# Reworking a nanobody against a methyltransferase domain

The starting design is a nanobody that rests against helices and loops of its target, a methyltransferase type 12 domain-containing protein from Alphaproteobacteria. All three CDR loops make contact, as does part of the framework.

Target: MRHYEACLDRHGDSHRGVDWPNPQDAETRYAVMLDLLAGGPDDASLLDVGCGAGHLLEHIRRHDRRIAYTGLDISPAFVELCRRKFPEQRFLCLDLLADDGLDTTFDYVVMNGVFTERVGLADAEMWDFFTRLVERAFDRCRLGIAFNVMSKHVDWERADLFHVSYDRMAEFVGRRLSRHYRFRADYGLYEFTTYVFRAPNTA

Starting nanobody: QVQLQESGGGLVQAGGSLRLSCAASGNISSFFLTGWYRQAPGKEREFVAGIILSIPVYADSVKGRFTISRDNAKNTVYLQMNSLKPEDTAVYYCAAAVKGLILDYWGQGTQVTVSS

This is the structural model for those sequences.
Amino acid sequence: MRHYEACLDRHGDSHRGVDWPNPQDAETRYAVMLDLLAGGPDDASLLDVGCGAGHLLEHIRRHDRRIAYTGLDISPAFVELCRRKFPEQRFLCLDLLADDGLDTTFDYVVMNGVFTERVGLADAEMWDFFTRLVERAFDRCRLGIAFNVMSKHVDWERADLFHVSYDRMAEFVGRRLSRHYRFRADYGLYEFTTYVFRAPNTA
Amino acid sequence: QVQLQESGGGLVQAGGSLRLSCAASGNISSFFLTGWYRQAPGKEREFVAGIILSIPVYADSVKGRFTISRDNAKNTVYLQMNSLKPEDTAVYYCAAAVKGLILDYWGQGTQVTVSS
């Protein structure tokens, strides 16, 4: 909580609702991401891509979840912060898309809030970046991945955000990753979460 | 704290070339995005080119004419602009996102004017 407030102060006048504009919405997103692990092995390994200040890990600890967590961020400042906050946890400072990047696998990989803003990219360029990063994350998982994007099932789309239809997502995921996928859009936010599993998930 | 400083703007004839530079006060290899945006008079700021996690991306209007590159040792991003057209006239801004795709850092801008 105190660190969360410090992060808000560094970004305090942001019209974008900076990192955590509504703490309850952030907590909801963390819980939805962790649904990925339902029915999986005890002490499953989890890679948190774009871990930032480690708020997913704080959520994990607060709810006493037994997860073998590793955080990944390209920012040395965030990784150093996380290592100070959590000296017993593993944090990686690397570019997941680099050729000499991550050489290990995890049971699960999550990407929370990585694909929200478009930063002015045309649809084709944003889609190319999105699919490349998701495919790389899937290549690094043994069991499954989860990620969220803005929904096209909203009253209006924001030009600065990355909105994806369910049909477009299903076609991509089914063709390039796995036919064993699940969408979740029932948690009161303007996004949806996609879970993609390597094998049928009957739990 | 990241500071960005552009250079290399100026006046050039149509068909000519310019190279913009953006010097960063940080390790640019650790940025999620480093890129160029431009704003012509009376228009909204628009994306030109960027590097997202080692992937160069370009707006359709500049593909084939502009090339973005990064020199990590110099903490500098370059925009090589070839075959310039009068419609490329704008103020060009360097921008960076450190946390995901949130553009928190902007340079002051450099004017590029392409005369016919």

Residues are numbered sequentially along each chain, with no antibody scheme. The nanobody's CDR2 lies on the target's Ile74, Leu97, Leu121 and Phe129 and hydrogen-bonds to Asp95. Leu33 in CDR1 and Leu101 and Leu103 in CDR3 gather around the target's Val119. From the framework, Tyr37 bonds to that valine's backbone, and Lys63 forms a salt bridge with the target's Glu125.

Every structure and outcome here is a computer prediction, with no laboratory measurement behind it. Each trial mutates the best nanobody so far, the incumbent, and is compared with it.

## Trial 1: isoleucine at 33, tyrosine at 57, arginine at 99

Isoleucine in place of Leu33, tyrosine in place of Val57 and arginine in place of Lys99 bring a large predicted gain, making this the incumbent. Positions 33 and 99 keep their target partners, Val119 and Phe78. In CDR2, valine touched only the target's Glu125, whereas tyrosine also lies against Leu121, Asp128 and Phe129, hydrogen-bonding to Asp128 and the Phe129 backbone. That makes it the likeliest contributor, though this trial cannot separate the mutations.

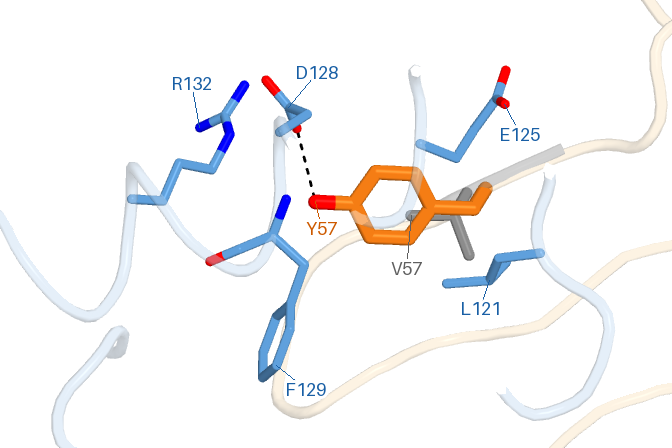
Tyrosine in place of Val57, with the old side chain gray, the new one orange, and target residues including Leu121, Glu125, Asp128 and Phe129 blue. In every panel, a dashed line is a polar contact in that particular model; a bond that most other predictions lack is treated as absent in the text.

## Trial 2: asparagine at 52

With asparagine in place of Ile52, predicted affinity is far lower, and the model cannot place the nanobody with confidence. This CDR2 isoleucine sits against the target's Leu121 and Phe129, greasy neighbors that probably offer a polar amide little in return for shedding its water.

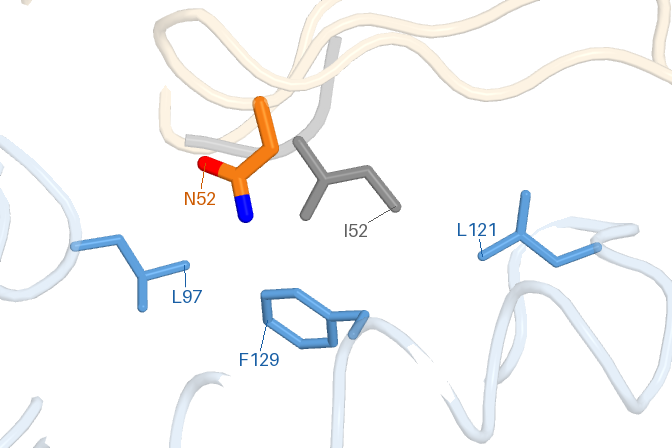
Asparagine in place of Ile52, laid onto the earlier pose beside the target's Leu97, Leu121 and Phe129.

## Trial 3: isoleucine at 30, arginine at 98, phenylalanine at 101

Isoleucine in place of Ser30, arginine in place of Val98 and phenylalanine in place of Leu101 make a much poorer predicted binder. The original residues touch the target at Pro76, at Phe78, and across Glu117, Val119 and Met126, respectively. Every replacement is bulkier, so crowding is plausible, but no reliable pose emerges to check.

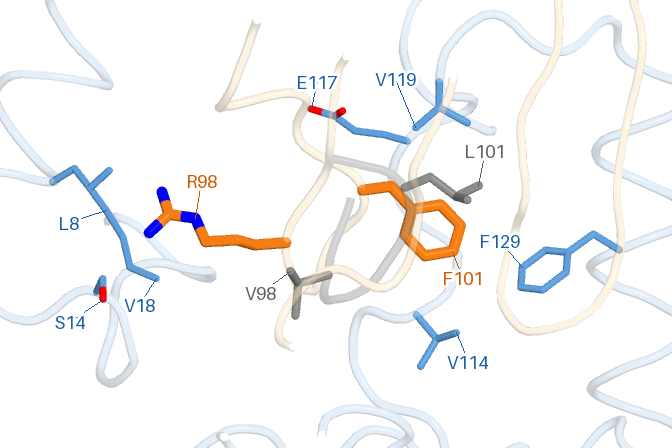
Phenylalanine in place of Leu101 and arginine in place of Val98, with target residues including Val114, Glu117, Val119 and Phe129.

## Trial 4: glutamate at 103

Glutamate in place of Leu103 is predicted to diminish binding. The CDR3 leucine rests on the target's Val119, while glutamate only grazes Arg2, His3 and Glu117. The nanobody shifts, picking up some contacts but losing the salt bridge from its Lys63. A charge seems a poor substitute for hydrophobic cover here.

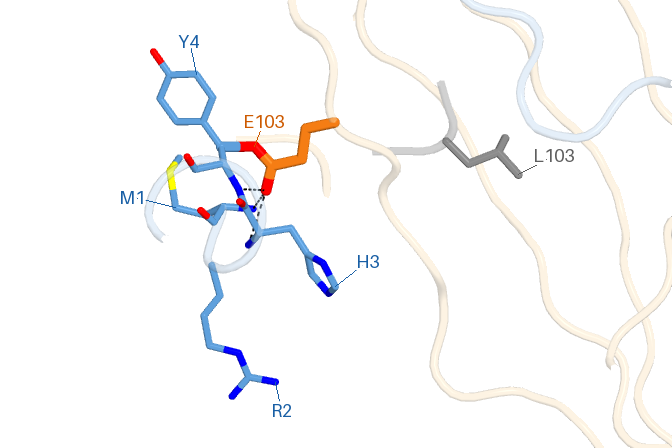
Glutamate in place of Leu103 near the target's Met1, Arg2, His3 and Tyr4, with the old binder laid onto the new pose.

## Trial 5: arginine at 29, valine at 99

The modelled interface deteriorates with arginine in place of Ser29 and valine in place of Arg99. Position 29 still brushes the target's Ile74, and position 99 still meets Phe78, so the contacts leave the loss unexplained.

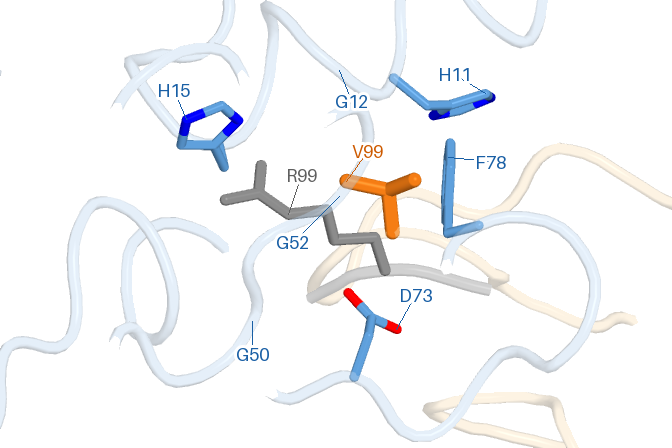
Valine in place of Arg99, with target residues including His15, Gly50, Asp73 and Phe78.

## Trial 6: leucine at 31, asparagine at 99, arginine at 105

Leucine in place of Phe31, asparagine in place of Arg99 and arginine in place of Tyr105 produce a large predicted loss. None of the new side chains holds a contact, whereas Arg99 lay on the target's Phe78 and Phe31 skimmed Ile74. The pose moves too, parting the nanobody's Phe32 from the target's Phe129, and its Leu101 from Met126. The blame cannot be assigned to one mutation.

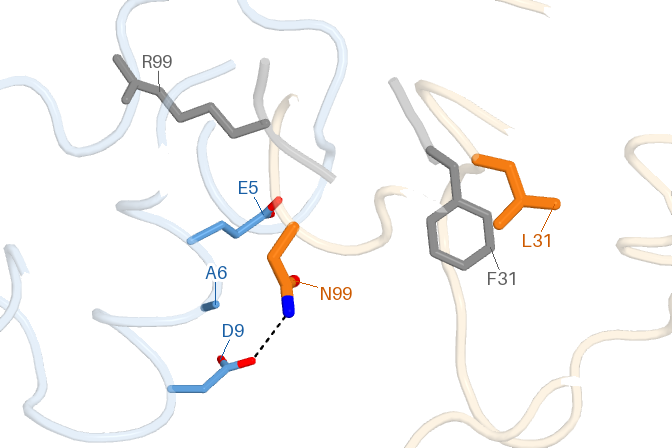
Asparagine in place of Arg99 and leucine in place of Phe31, with the target's Glu5, Ala6 and Asp9 and the old binder laid onto the new pose.

## Trial 7: tyrosine at 55, phenylalanine at 101, arginine at 104

Predicted affinity is lower with tyrosine in place of Ile55, phenylalanine in place of Leu101 and arginine in place of Asp104. Yet both rings extend their reach on the target: tyrosine adds Leu97 and a hydrogen bond to Arg132, and phenylalanine adds Arg118 and Phe129. Position 104 loses only a faint touch on the target's Met1 and Arg2. More contact need not mean a better design.

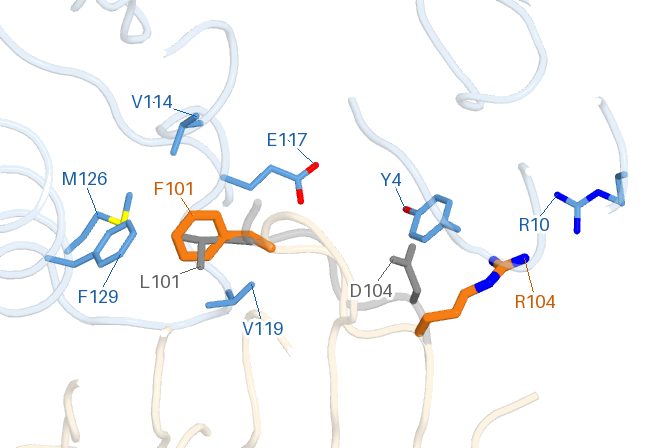
Phenylalanine in place of Leu101 and arginine in place of Asp104, with target residues including Arg10, Glu117, Val119, Met126 and Phe129.

## Trial 8: valine at 57

Valine in place of Tyr57 is predicted to diminish binding sharply, leaving no dependable pose. This lone reversal shows how much the incumbent relies on the tyrosine. Valine presumably cannot span the target's Leu121, Glu125, Asp128 and Phe129, and it has no hydroxyl for hydrogen bonding.

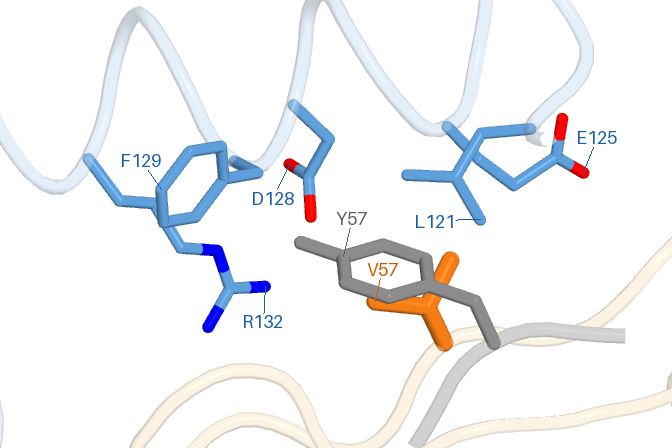
Valine in place of Tyr57, with the target's Leu121, Glu125, Asp128, Phe129 and Arg132.

## Trial 9: leucine at 105

Leucine in place of Tyr105 leaves predicted affinity essentially unchanged, and the incumbent stays. Neither side chain keeps a lasting hold on the target from this end of CDR3, which fits the indifference.

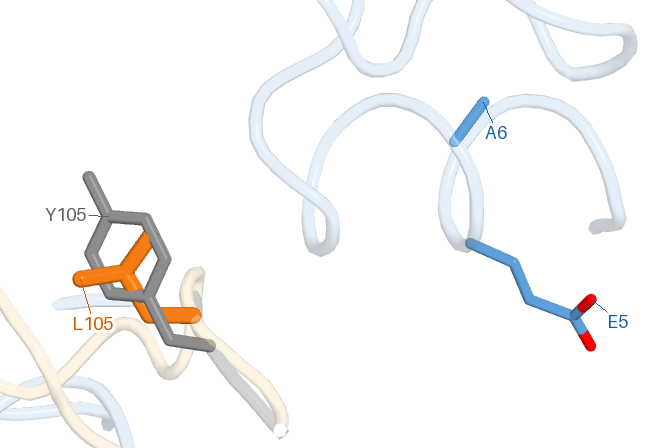
Leucine in place of Tyr105, with the target's Glu5 and Ala6.

## Trial 10: glutamate at 55

Glutamate in place of Ile55 makes a far poorer predicted binder. The isoleucine leans on the target's Arg132, so a salt bridge might look attractive, but the model finds no convincing arrangement. This CDR2 position may instead need nonpolar contact with the arginine's long stem and nearby Leu97.

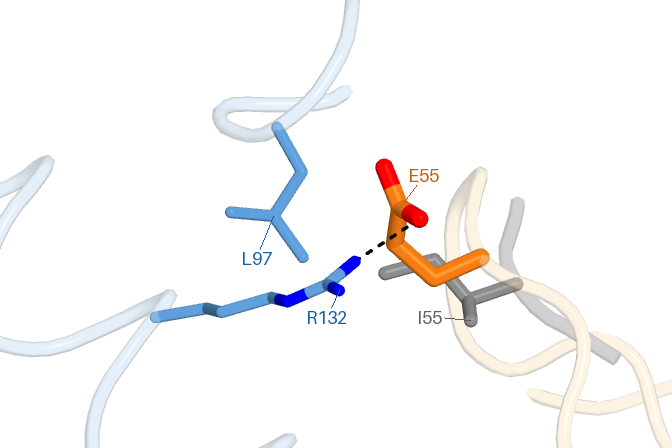
Glutamate in place of Ile55, beside the target's Leu97 and Arg132.

## Trial 11: isoleucine at 34

The modelled interface improves with isoleucine in place of Thr34, and the variant becomes the incumbent. Neither residue steadily touches the target, so contacts offer no explanation. Better packing within the nanobody, supporting CDR1, is one possibility.

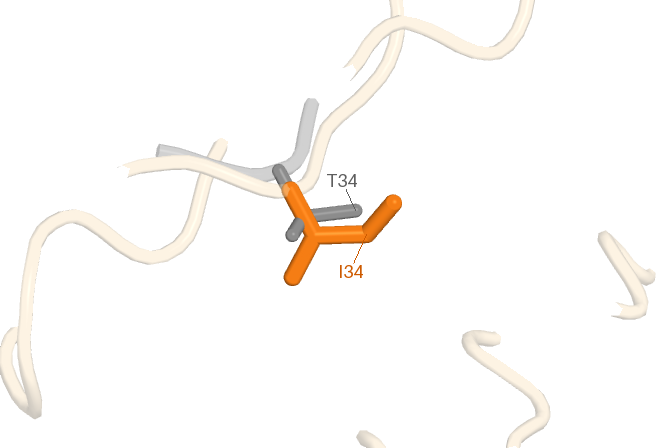
Isoleucine in place of Thr34, with no target residue close enough to draw.

## Trial 12: asparagine at 58

Asparagine in place of Tyr58 gives a predicted loss. Both residues make only glancing contact with the target's Glu125, so the cause is unclear. The ring may help support CDR2 and its neighbor, Tyr57.

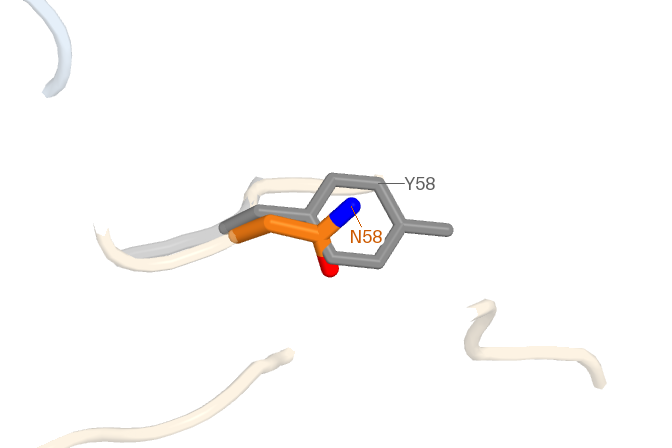
Asparagine in place of Tyr58, with no target residue near enough to show.

## Trial 13: phenylalanine at 29, asparagine at 32, phenylalanine at 103

With phenylalanine in place of Ser29, asparagine in place of Phe32 and phenylalanine in place of Leu103, the modelled interface deteriorates badly and the pose becomes uncertain. Ser29 hardly meets the target, but Phe32 presses on its Phe129 and Leu103 on its Val119. Disturbing either hydrophobic contact could account for the result.

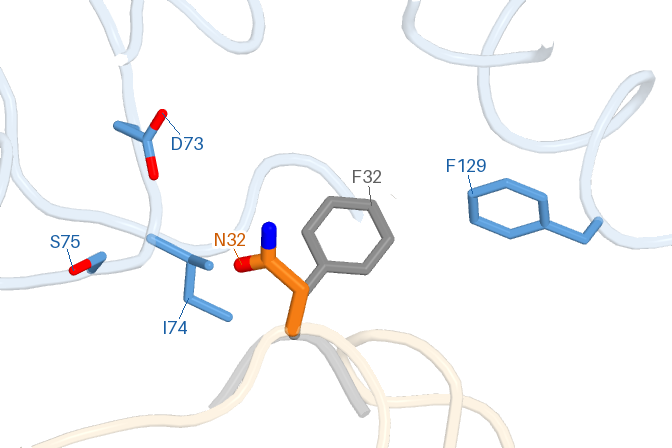
Asparagine in place of Phe32, with the target's Asp73, Ile74, Ser75 and Phe129.

## Trial 14: aspartate at 29, tyrosine at 101, leucine at 102

Aspartate in place of Ser29, tyrosine in place of Leu101 and leucine in place of Ile102 leave predicted affinity much lower. Positions 29 and 102 stay peripheral. In a shifted pose, tyrosine leaves the target's Val119, Met126 and Phe129 for Gly113 and Val114, bonding to the latter's backbone. That looks like a poor exchange, although the mutation is not tested alone.

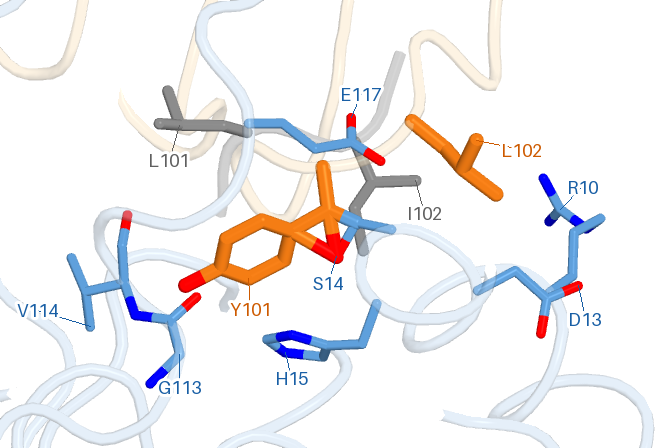
Tyrosine in place of Leu101 and leucine in place of Ile102, with target residues including Gly113, Val114 and Glu117.

## Trial 15: asparagine at 54

Asparagine in place of Ser54 yields a poorer predicted binder. The CDR2 serine hydrogen-bonds to the target's Asp95 through both side chain and backbone, while asparagine scarcely touches it. The longer residue probably spoils a close polar fit.

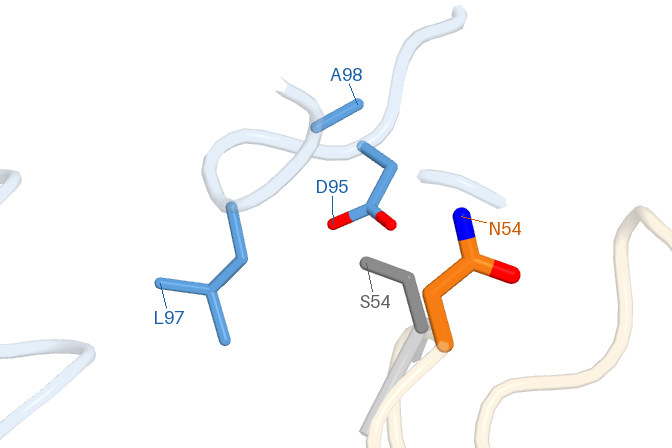
Asparagine in place of Ser54, with the target's Asp95, Leu97 and Ala98.

## Trial 16: glycine at 30, leucine at 55

Together, glycine in place of Ser30 and leucine in place of Ile55 are predicted to boost binding, and both are carried forward. Glycine trades packing against the target's Pro76 for light contact along Ile74, Ser75 and Pro76. Leucine keeps the target's Arg132 and also reaches Leu97. A more flexible CDR1 or a snugger CDR2 could be responsible.

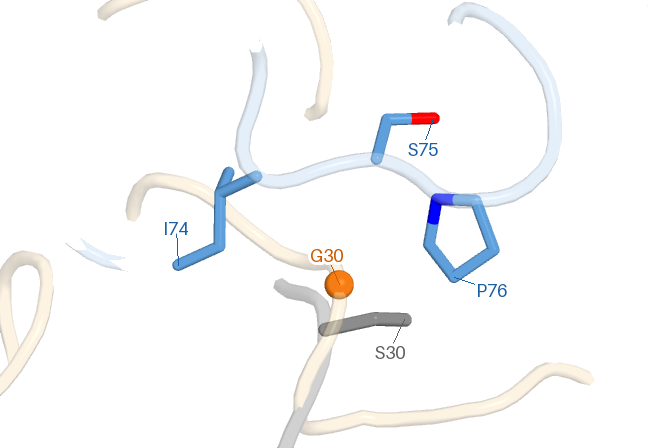
Glycine in place of Ser30, beside the target's Ile74, Ser75 and Pro76.

## Trial 17: leucine at 33

Predicted affinity is higher with leucine in place of Ile33, so this return to the starting residue is kept. Both isomers sit on the target's Val119, and the contacts do not distinguish them. Leucine's branching may simply fit better, suggesting that isoleucine was a passenger in the first trial.

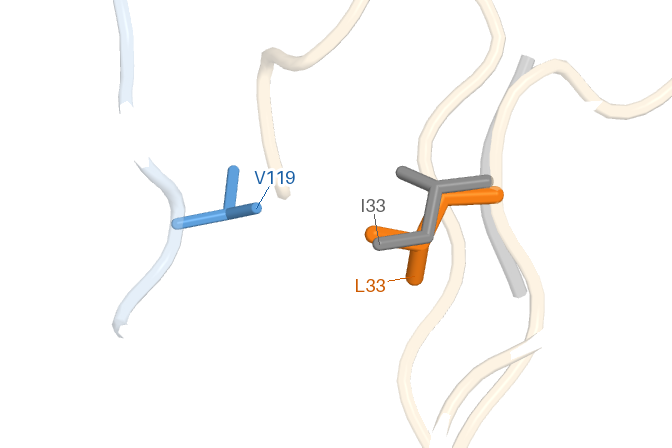
Leucine in place of Ile33, next to the target's Val119.

## The resulting design

The last variant is the best overall, a far better predicted binder than the start, with a confidently modelled interface. Its changes from the start are Gly30, Ile34, Leu55, Tyr57 and Arg99.

Final nanobody: QVQLQESGGGLVQAGGSLRLSCAASGNISGFFLIGWYRQAPGKEREFVAGIILSLPYYADSVKGRFTISRDNAKNTVYLQMNSLKPEDTAVYYCAAAVRGLILDYWGQGTQVTVSS

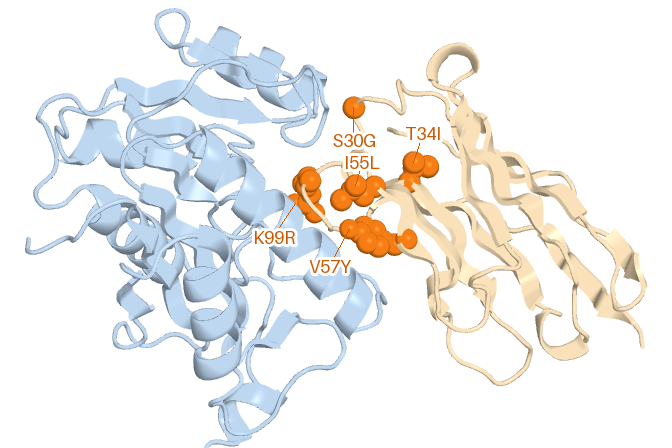
The final complex, with the target pale blue, the nanobody pale orange, and side chains that differ from the start as orange spheres.

## What this target wants

The predictions favor a hydrophobic CDR2 with well-placed hydrogen bonds. The nanobody's Ile52 and Leu53, joined by Phe32 from CDR1, cover the patch around the target's Phe129. Tyr57 adds a ring and a bond to the target's Asp128, small Ser54 suits Asp95, and an aliphatic residue at 55 suits Leu97 and Arg132.

Around the target's Val119, the favored arrangement is leucine at 33, 101 and 103, with framework Tyr37 bonding to the target backbone. Arg99 stays on the target's Phe78, though its contribution is never isolated. Away from direct contact, the models prefer isoleucine at 34 and tyrosine at 58.

The predictions argue against asparagine at 52 or 54, glutamate at 55 or 103, and shrinking Tyr57 to valine. Aromatic rings at 101 also warrant caution, since every variant carrying one fares worse, though always alongside other mutations.